Client: Which surface of the target does this binder cover?

Consultant: It lies across a patch of the bacterial hydroxyphenylacetyl-CoA thioesterase PaaI where the N-terminal helix, a short second helix and a neighboring strand meet. The structures described here are computed, and every effect on binding is a prediction rather than a measurement.

Client: The target sequence is: MPELARKVAAAMFERDVAAQHLGVEIKAVGVGTATLTMTVAPHMLNGHASCHGGFIFALADTAFAYACNSRNDATVAAGCNIEYLAPGRQGDLLTATATETARAGRQGVYDILVTNQDGVAIATFRGRSASLRKPVIED

The starting design, an 84-residue minibinder, is: GLSPKEIERQMKEAEKDLKEIEKNPDDVLLAVRNGARLIRLYPNAAKDPEKQEEAKRQMRRLVKVPNDDPAFRKARRRLREILQ

Here is the predicted structure of the unmutated complex.
């Protein structure tokens, strides 16, 4: 249910000091879905003056986390791959859009697309999740 | 830090969200998100008396939102610490 997904996201985000430190914001969550943003700050730049891939990864991984926990089934990352397609620039608003593509038993597969404010694809990320078979929040 | 222009932009975004939270107090995600935004902006906003007061004004409004969700209670406590 979308209402449950929003409550789970609120509980996770409230204690998610990493996401908060990065300036990540949750724009939307649904069942198996999440949309997050992050503005590329000056301290995120690599030696080529583009957004460090580690920060792009952190944004995508965070979107993955909120999508895979959205059913209130505590879930962790079990593996992932990322492909970097275009540079992020200082001041860019990056949007990570996570979608559940499959679930099987305790496992889930999620695709995340990172785009900039002009709709340019910055990275693709695929995560495999594993359920802990316990709730994120008590309800 | 954030530039003055970016601080102003994010303060305007915070105000829009706060108005929506006041209309829909049950939206715990929006309330927690906006609380975290104000907390993150505050060190930079506090360098300018007008921005500092605007940030505190928004925080004071947010803490009054009637929502008992545990995540928002924790967020409210953090906001009150800054307002002291």
């Amino acid at each position: 249910m979308p209402e449950l997904a929003r409550k789970v996201a609120a509980a996770m985000f409230e204690r998610d000091v990493a996401a908060q430190h990065l300036g990540v914001e949750i724009k939307a969550v649904g069942v198996g879905t999440a949309t997050l943003t992050m503005t590329v700050a000056p301290h995120m730049l690599n030696g080529h003056a583009s957004c460090h891939g580690g920060f792009i990864f952190a944004l995508a991984d965070t979107a993955f986390a909120y999508a895979c926990n959205s059913r209130n089934d505590a879930t962790v990352a079990a593996g992932c791959n990322i492909e970097y397609l275009a540079p992020g620039r200082q001041g860019d608003l990056l949007t990570a859009t996570a979608t559940e593509t499959a679930r099987a038993g305790r496992q889930g597969v999620y695709d995340i697309l990172v785009t900039n404010q002009d709709g340019v694809a910055i990275a693709t990320f695929r995560g495999r999740s594993a359920s802990l078979r316990k709730p994120v929040i008590e309800d | 830090g954030l530039s003055p222009k970016e601080i102003e932009r994010q303060m305007k975004e915070a105000e829009k969200d706060l108005k929506e939270i006041e209309k829909n107090p049950d939206d715990v995600l929006l309330a927690v998100r906006n609380g975290a935004r104000l907390i993150r902006l505050y060190p930079n906003a506090a360098k300018d008396p007008e921005k500092q007061e605007e940030a505190k004004r928004q925080m004071r409004r947010l803490v009054k939102v009637p929502n008992d969700d545990p995540a928002f209670r924790k967020a409210r406590r953090r906001l009150r610490e800054i307002l002291q």

How do they fit together?

Consultant: Binder helix 2 supplies most of the contacts. Its V28 rests on target K7 and A10, its L29 sits among target R6, A9, A10 and I26, and its R37 and R40 form salt bridges with target E25. Just before that helix, binder D27 pairs with target R6. From binder helix 4, A71, K74 and R78 gather around target E14. Each variant is compared with the template, meaning the best design so far, and every swap is in the binder.

Client: What happens with E13Q+L29V+A71T?

Consultant: Binder E13, in helix 1, has no steady partner, L29 occupies the patch around target A9 and I26, and A71 touches target A10 and E14. The combination is predicted to be very harmful, and no reliable bound arrangement emerges. Valine may be too short to fill leucine's place, or threonine may crowd alanine's, but the swaps cannot be judged separately.

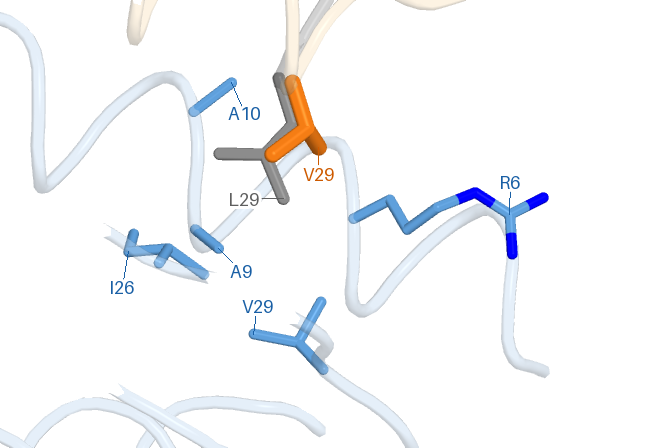
L29V is shown with the old side chain gray, the new one orange, and target R6, A9, A10, I26 and V29 blue. The close-ups each come from a single predicted structure, whose polar contacts are dashed; only those that persist from model to model count as bonds in the text.

Client: How about R40Q?

Consultant: Binder R40 lies against target G23 as well as pairing with E25. The swap is predicted to be harmless but brings no gain, so the template stays. Glutamine instead leans on target Q20 and hydrogen bonds to its backbone, which plausibly offsets the lost salt bridge.

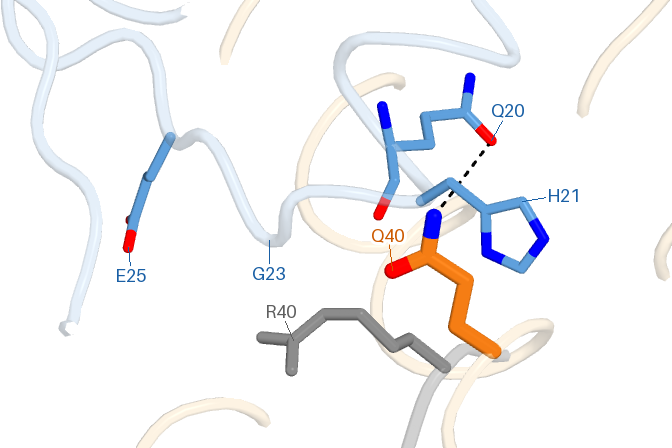
R40Q is shown with target Q20, H21, G23 and E25.

Client: What does V32H do?

Consultant: Binder V32, in helix 2, rests against target E14. Histidine here is predicted to be severely harmful. The binder no longer has a convincing placement, which suggests that a larger, polar ring fits poorly where compact valine sits.

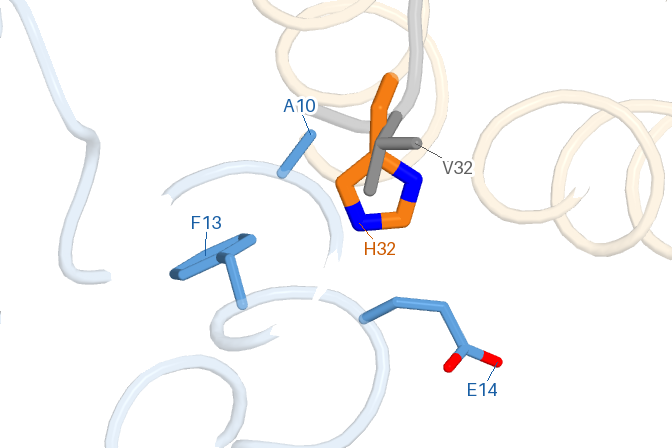
V32H appears beside target A10, F13 and E14.

Client: And A45L?

Consultant: Binder A45 is in helix 2 but makes no lasting contact with the target. This swap is predicted to be helpful, and the variant becomes the template. Leucine also stays off the target. Elsewhere, binder E6 gains a hydrogen bond to target T39, and binder R78 one to target Q20, while binder V28 loses target K7 and binder R40 loses its bridge to target E25. Leucine may alter the binder's own packing, although the contacts do not establish a cause.

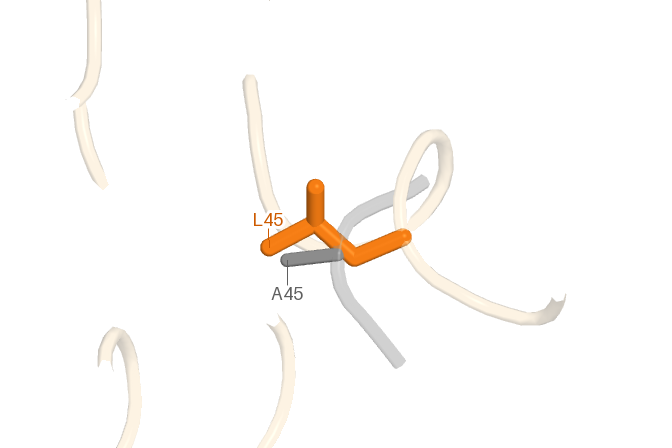
A45L is shown with no target residue close enough to draw.

Client: What comes of A36P?

Consultant: In this template, binder A36 in helix 2 touches target F13 and Q20. The swap is predicted to be harmful and is not adopted. Proline keeps both contacts, and binder E13 even gains a salt bridge with target K27, so the contacts do not explain the decline. One possibility is helix strain, since proline lacks a backbone hydrogen bond donor.

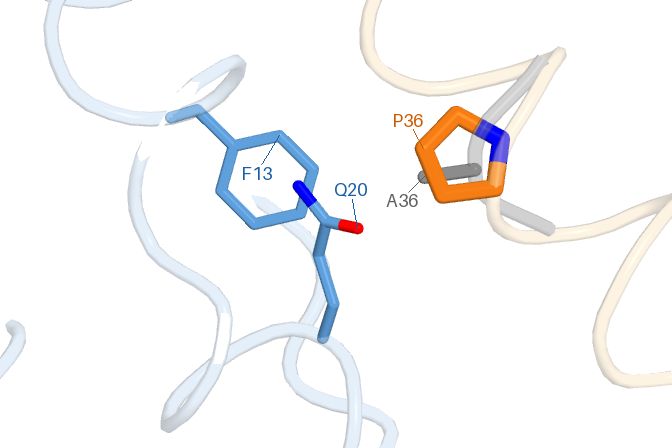
A36P is drawn with target F13 and Q20.

Client: How does I21V fare?

Consultant: Binder I21, in helix 1, has no steady partner on the target. Shortening it is predicted to be harmless, with no advantage, and the template is unchanged. Valine finds no partner either. Binder V28 regains target K7 and binder R40 hydrogen bonds to the backbone of target Q20, apparently to little effect.

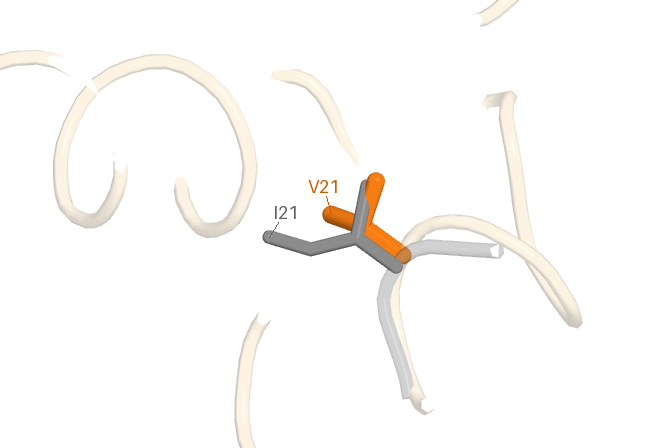
I21V is shown, with no target residue near enough to include.

Client: What about L29V+L30G+R33P?

Consultant: All three lie in binder helix 2. L29 contacts target R6, A9, A10 and I26, L30 grazes target R6, and R33 hydrogen bonds to the backbone of target I26 while sitting near the like charge of target K27. Together the swaps are predicted to be highly harmful, leaving no dependable pose. Glycine and proline could both unsettle the helix. L29V has now appeared in two very poor variants, but neither isolates it.

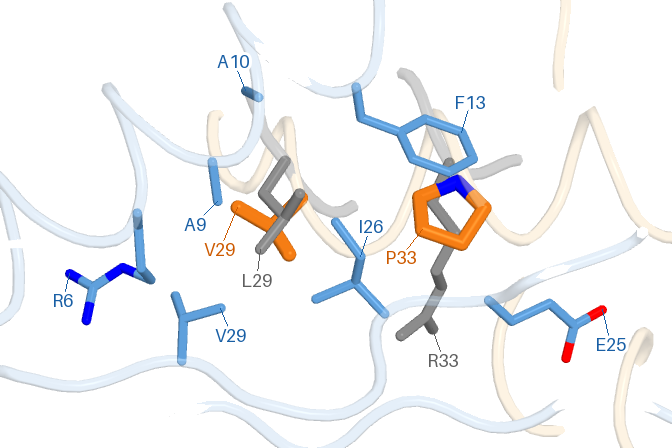
L29V and R33P are shown with target R6, A9, A10, F13, E25, I26 and V29.

Client: What is the effect of A75I?

Consultant: Binder A75, in helix 4, only just reaches target E14. Isoleucine is predicted to be helpful, and it joins A45L in the template. It packs against target E14, probably covering the nonpolar stem of the glutamate better than alanine can. Binder E13 also pairs with target K27, binder V28 meets target K7, and binder R40 bonds to the backbone of target Q20.

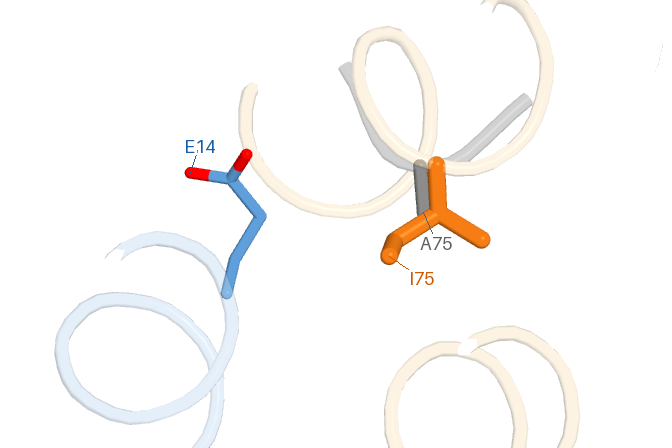
A75I appears next to target E14.

Client: And G1E?

Consultant: Binder G1, at the start of the chain, brushes target P42. The change is predicted to be harmless, though no better, and is left out. Glutamate hydrogen bonds to target H43, and binder R40 adds a bond to the backbone of target H21. A bond from a mobile, exposed terminus may simply be worth little.

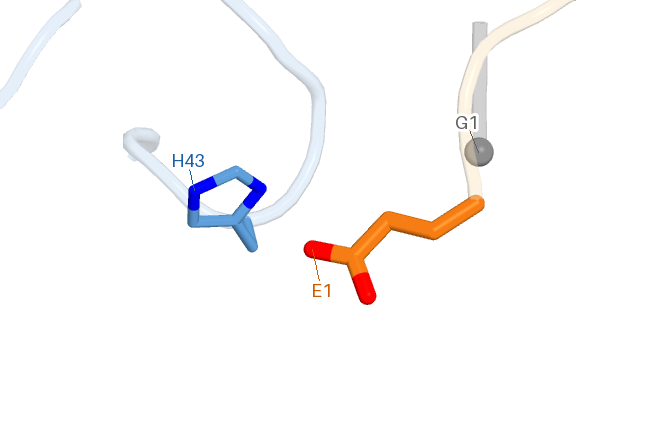
G1E is drawn with target H43.

Client: How does A55V+K74A+I75L compare?

Consultant: Binder A55, in helix 3, has no steady target contact, whereas K74 and I75 both press on target E14. This variant is predicted to be harmful. Binder A74 still touches that glutamate, but L75 hardly does, and the three contacts that arrived elsewhere with A75I disappear. Binder V32 gains target F13, and binder R78 gains a salt bridge and a backbone hydrogen bond with target E14. Looser packing could outweigh those gains, though no single swap can be blamed.

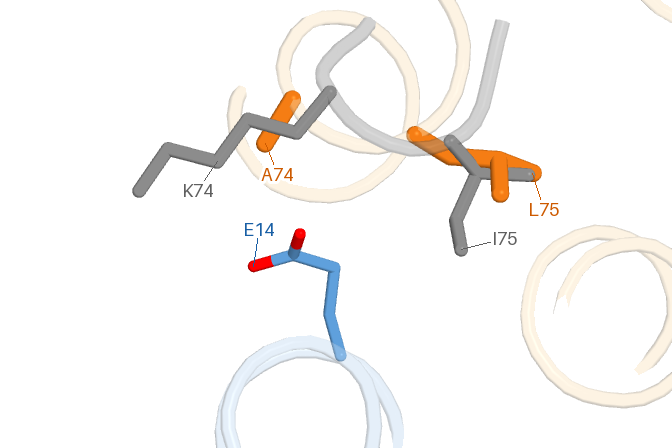
K74A and I75L are shown with target E14.

Client: What happens with R40S?

Consultant: Binder R40 now lies on target G23 and hydrogen bonds to the backbone of target Q20. Serine is predicted to be harmful. It only skims target Q20, and binder E13 loses its bridge to target K27. Since glutamine is tolerated in an earlier template, reach seems to matter more here than positive charge.

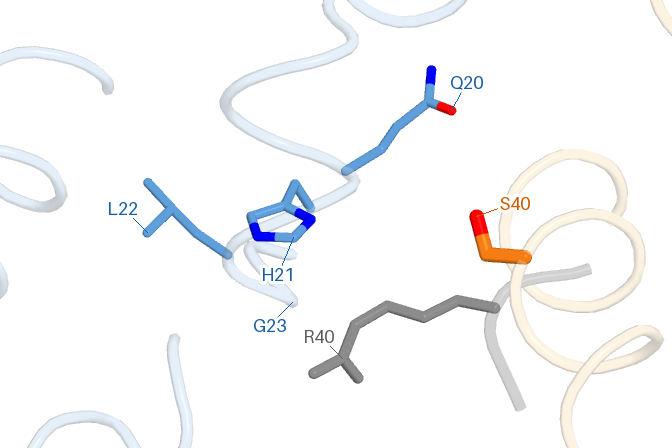
R40S appears with target Q20, H21, L22 and G23.

Client: What about Q84R?

Consultant: Binder Q84 ends the chain and has no regular contact with the target. This swap is predicted to be harmless, with essentially no change, and is not kept. Arginine gains no partner, so the position probably lies too far from the interface to matter.

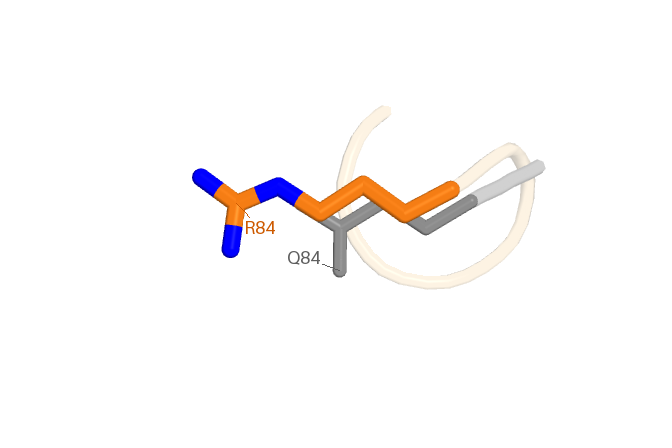
Q84R is shown without target residues, as none is close enough.

Client: And A71W?

Consultant: Binder A71 sits against target E14. Tryptophan is predicted to be very harmful, and the complex has no trustworthy arrangement. The likely reason is that its bulky rings cannot fit where helix 4 approaches the target closely.

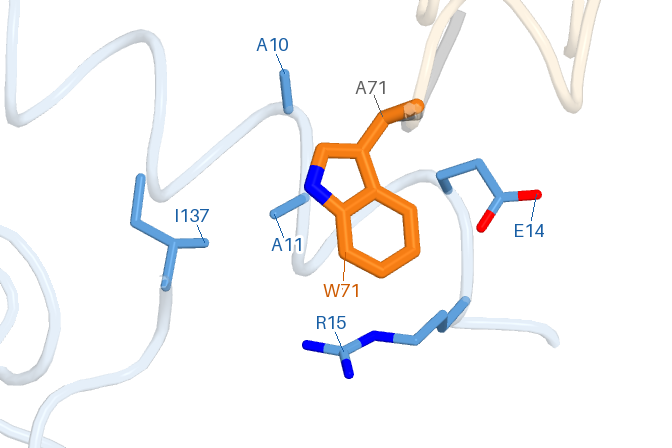
A71W is drawn with target A10, A11, E14, R15 and I137.

Client: What does I21V+A36P+A55V do?

Consultant: Binder I21 and A55 lack steady target contacts, and in this template A36 touches only target Q20. The combination is predicted to be helpful, so all three swaps enter the template. Proline contacts both F13 and Q20 on the target, while the valines stay off it. Binder R9 gains a salt bridge with target E25, and binder R33 bonds to the backbone of target K27, though it also nears the like charge of target R6.

Alone, in a template lacking A75I, A36P is predicted to be harmful and I21V harmless, while A55V has no separate test. The effect of proline may therefore depend on the surrounding helices, and the credit belongs to the set.

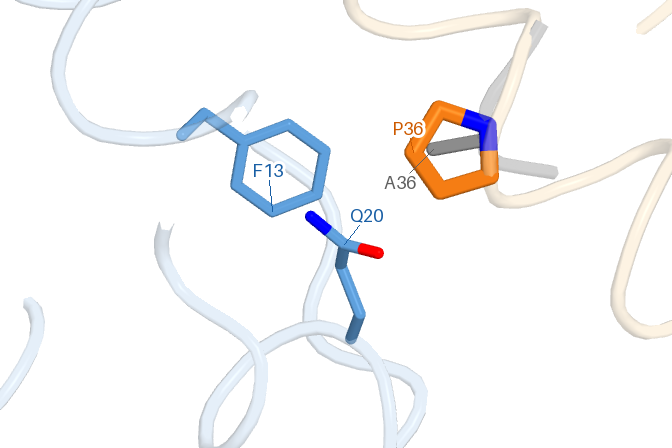
A36P appears beside target F13 and Q20.

Client: How does V28K fare?

Consultant: Binder V28 rests on target K7 and A10. Lysine is predicted to be strongly harmful. It keeps only the contact with target K7, and binder L29 loses target A10 too. A long, positive side chain probably suits neither that small nonpolar spot nor the target's positive R6 and K7 beside it.

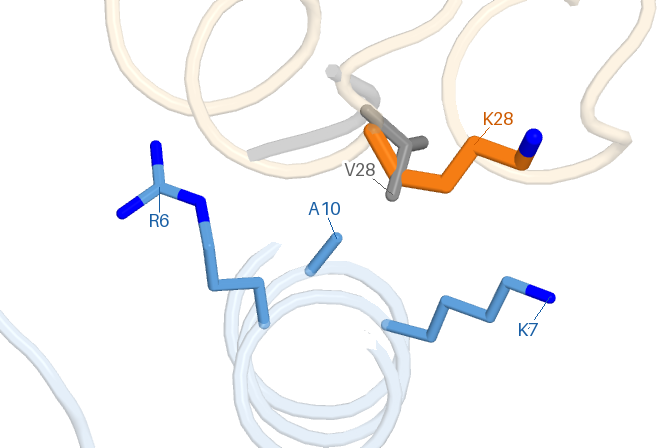
V28K is shown with target R6, K7 and A10.

Client: What comes of L30K+R37L+R40K?

Consultant: Binder L30 lightly touches target R6, R37 pairs with target E25, and R40 contacts target G23 and the Q20 backbone. This set is predicted to be very harmful, with no credible docking. Leucine cannot keep the salt bridge, and binder K30 might repel target R6, but their separate effects are unknown.

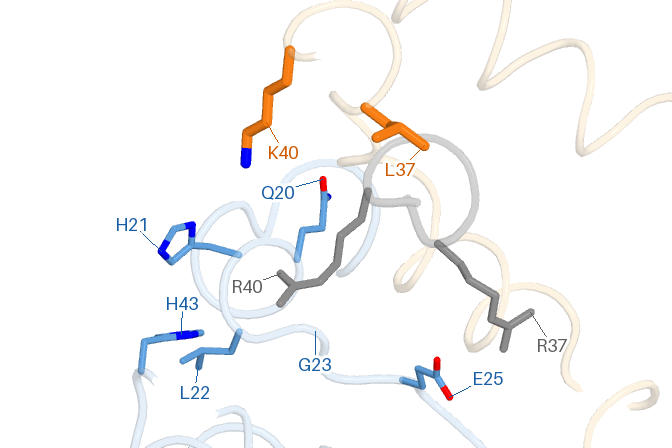
R40K and R37L, with the variant laid onto the earlier design's pose, are shown with target Q20, H21, L22, G23, E25 and H43.

Client: And E13R?

Consultant: Binder E13 forms a salt bridge with target K27. Reversing its charge is predicted to be severely harmful. Arginine pairs with target E25 instead, binder R9 loses its own bridge there, and binder R33 is no longer near target R6. The helix 1 arginines seem to compete for one glutamate, leaving target K27 without its acidic partner.

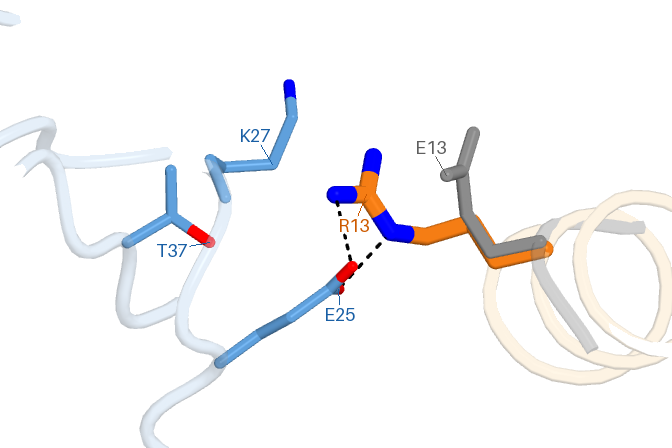
E13R is drawn with target E25, K27 and T37.

Client: What is the effect of L30Y+R37N+A71N?

Consultant: Binder L30 grazes target R6, R37 bridges to target E25, and A71 lies against target E14. The variant is predicted to be highly harmful, and its position on the target becomes uncertain. Losing the bridge or crowding binder position 71 would each fit earlier results, though neither is isolated here.

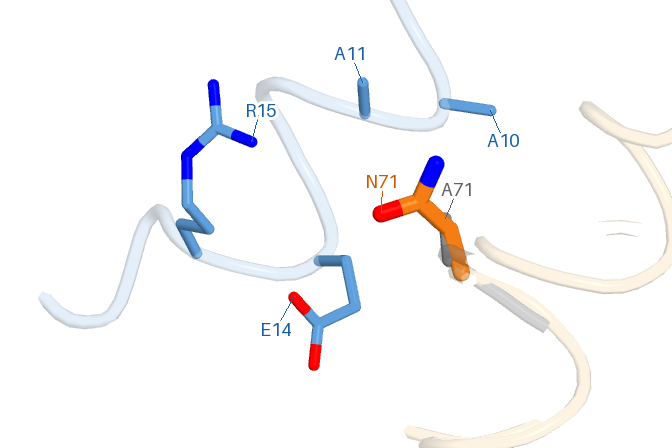
A71N appears with target A10, A11, E14 and R15.

Client: How about R9K?

Consultant: Binder R9, in helix 1, pairs with target E25. The swap is predicted to be harmful despite preserving the charge. Lysine loses the bridge and merely brushes target T39 and L93, while binder R33 leaves the vicinity of target R6. Arginine's longer reach and forked tip probably suit this gap better.

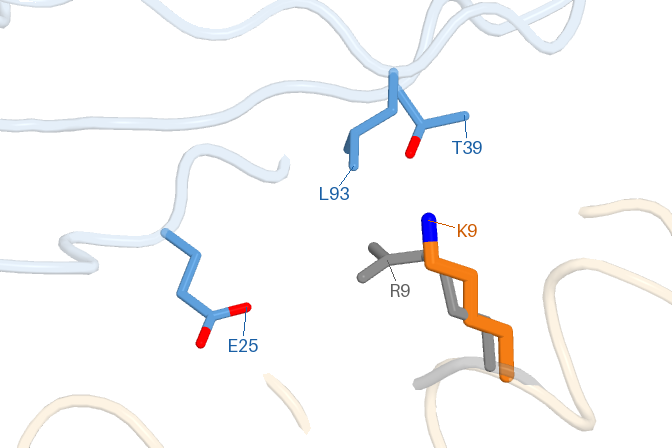
R9K is shown with target E25, T39 and L93.

Client: Which design is best overall?

Consultant: It carries I21V+A36P+A45L+A55V+A75I, which together are predicted to be very helpful relative to the start. Its sequence is: GLSPKEIERQMKEAEKDLKEVEKNPDDVLLAVRNGPRLIRLYPNLAKDPEKQEEVKRQMRRLVKVPNDDPAFRKIRRRLREILQ

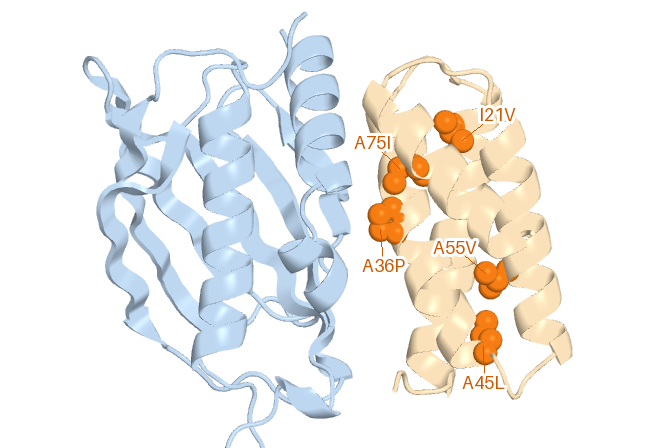
The whole final complex shows the target pale blue, the binder pale orange, and side chains that differ from the start as orange spheres.

Client: So what does this target want from a binder?

Consultant: The predictions favor nonpolar side chains of modest size against the target's first helix, with binder V28, L29 and V32 surrounding target A10. Around target E14, they favor a small residue at binder position 71 and isoleucine at 75, alongside binder K74. Along the target's strand they favor matched charges, with binder R9 and R37 facing target E25 and binder E13 facing target K27. Binder position 40 suits a polar side chain long enough to reach the backbone of target Q20. Binder E6, D27, R33 and R78 add polar contacts, though none is tested alone.

The predictions disfavor lysine at binder positions 9 and 28, arginine at 13, histidine at 32, serine at 40 and bulk at 71. They favor proline at 36 only in combination with other swaps, and leucine at 45 despite its lack of target contact, so a swap is best judged within the whole binder that carries it.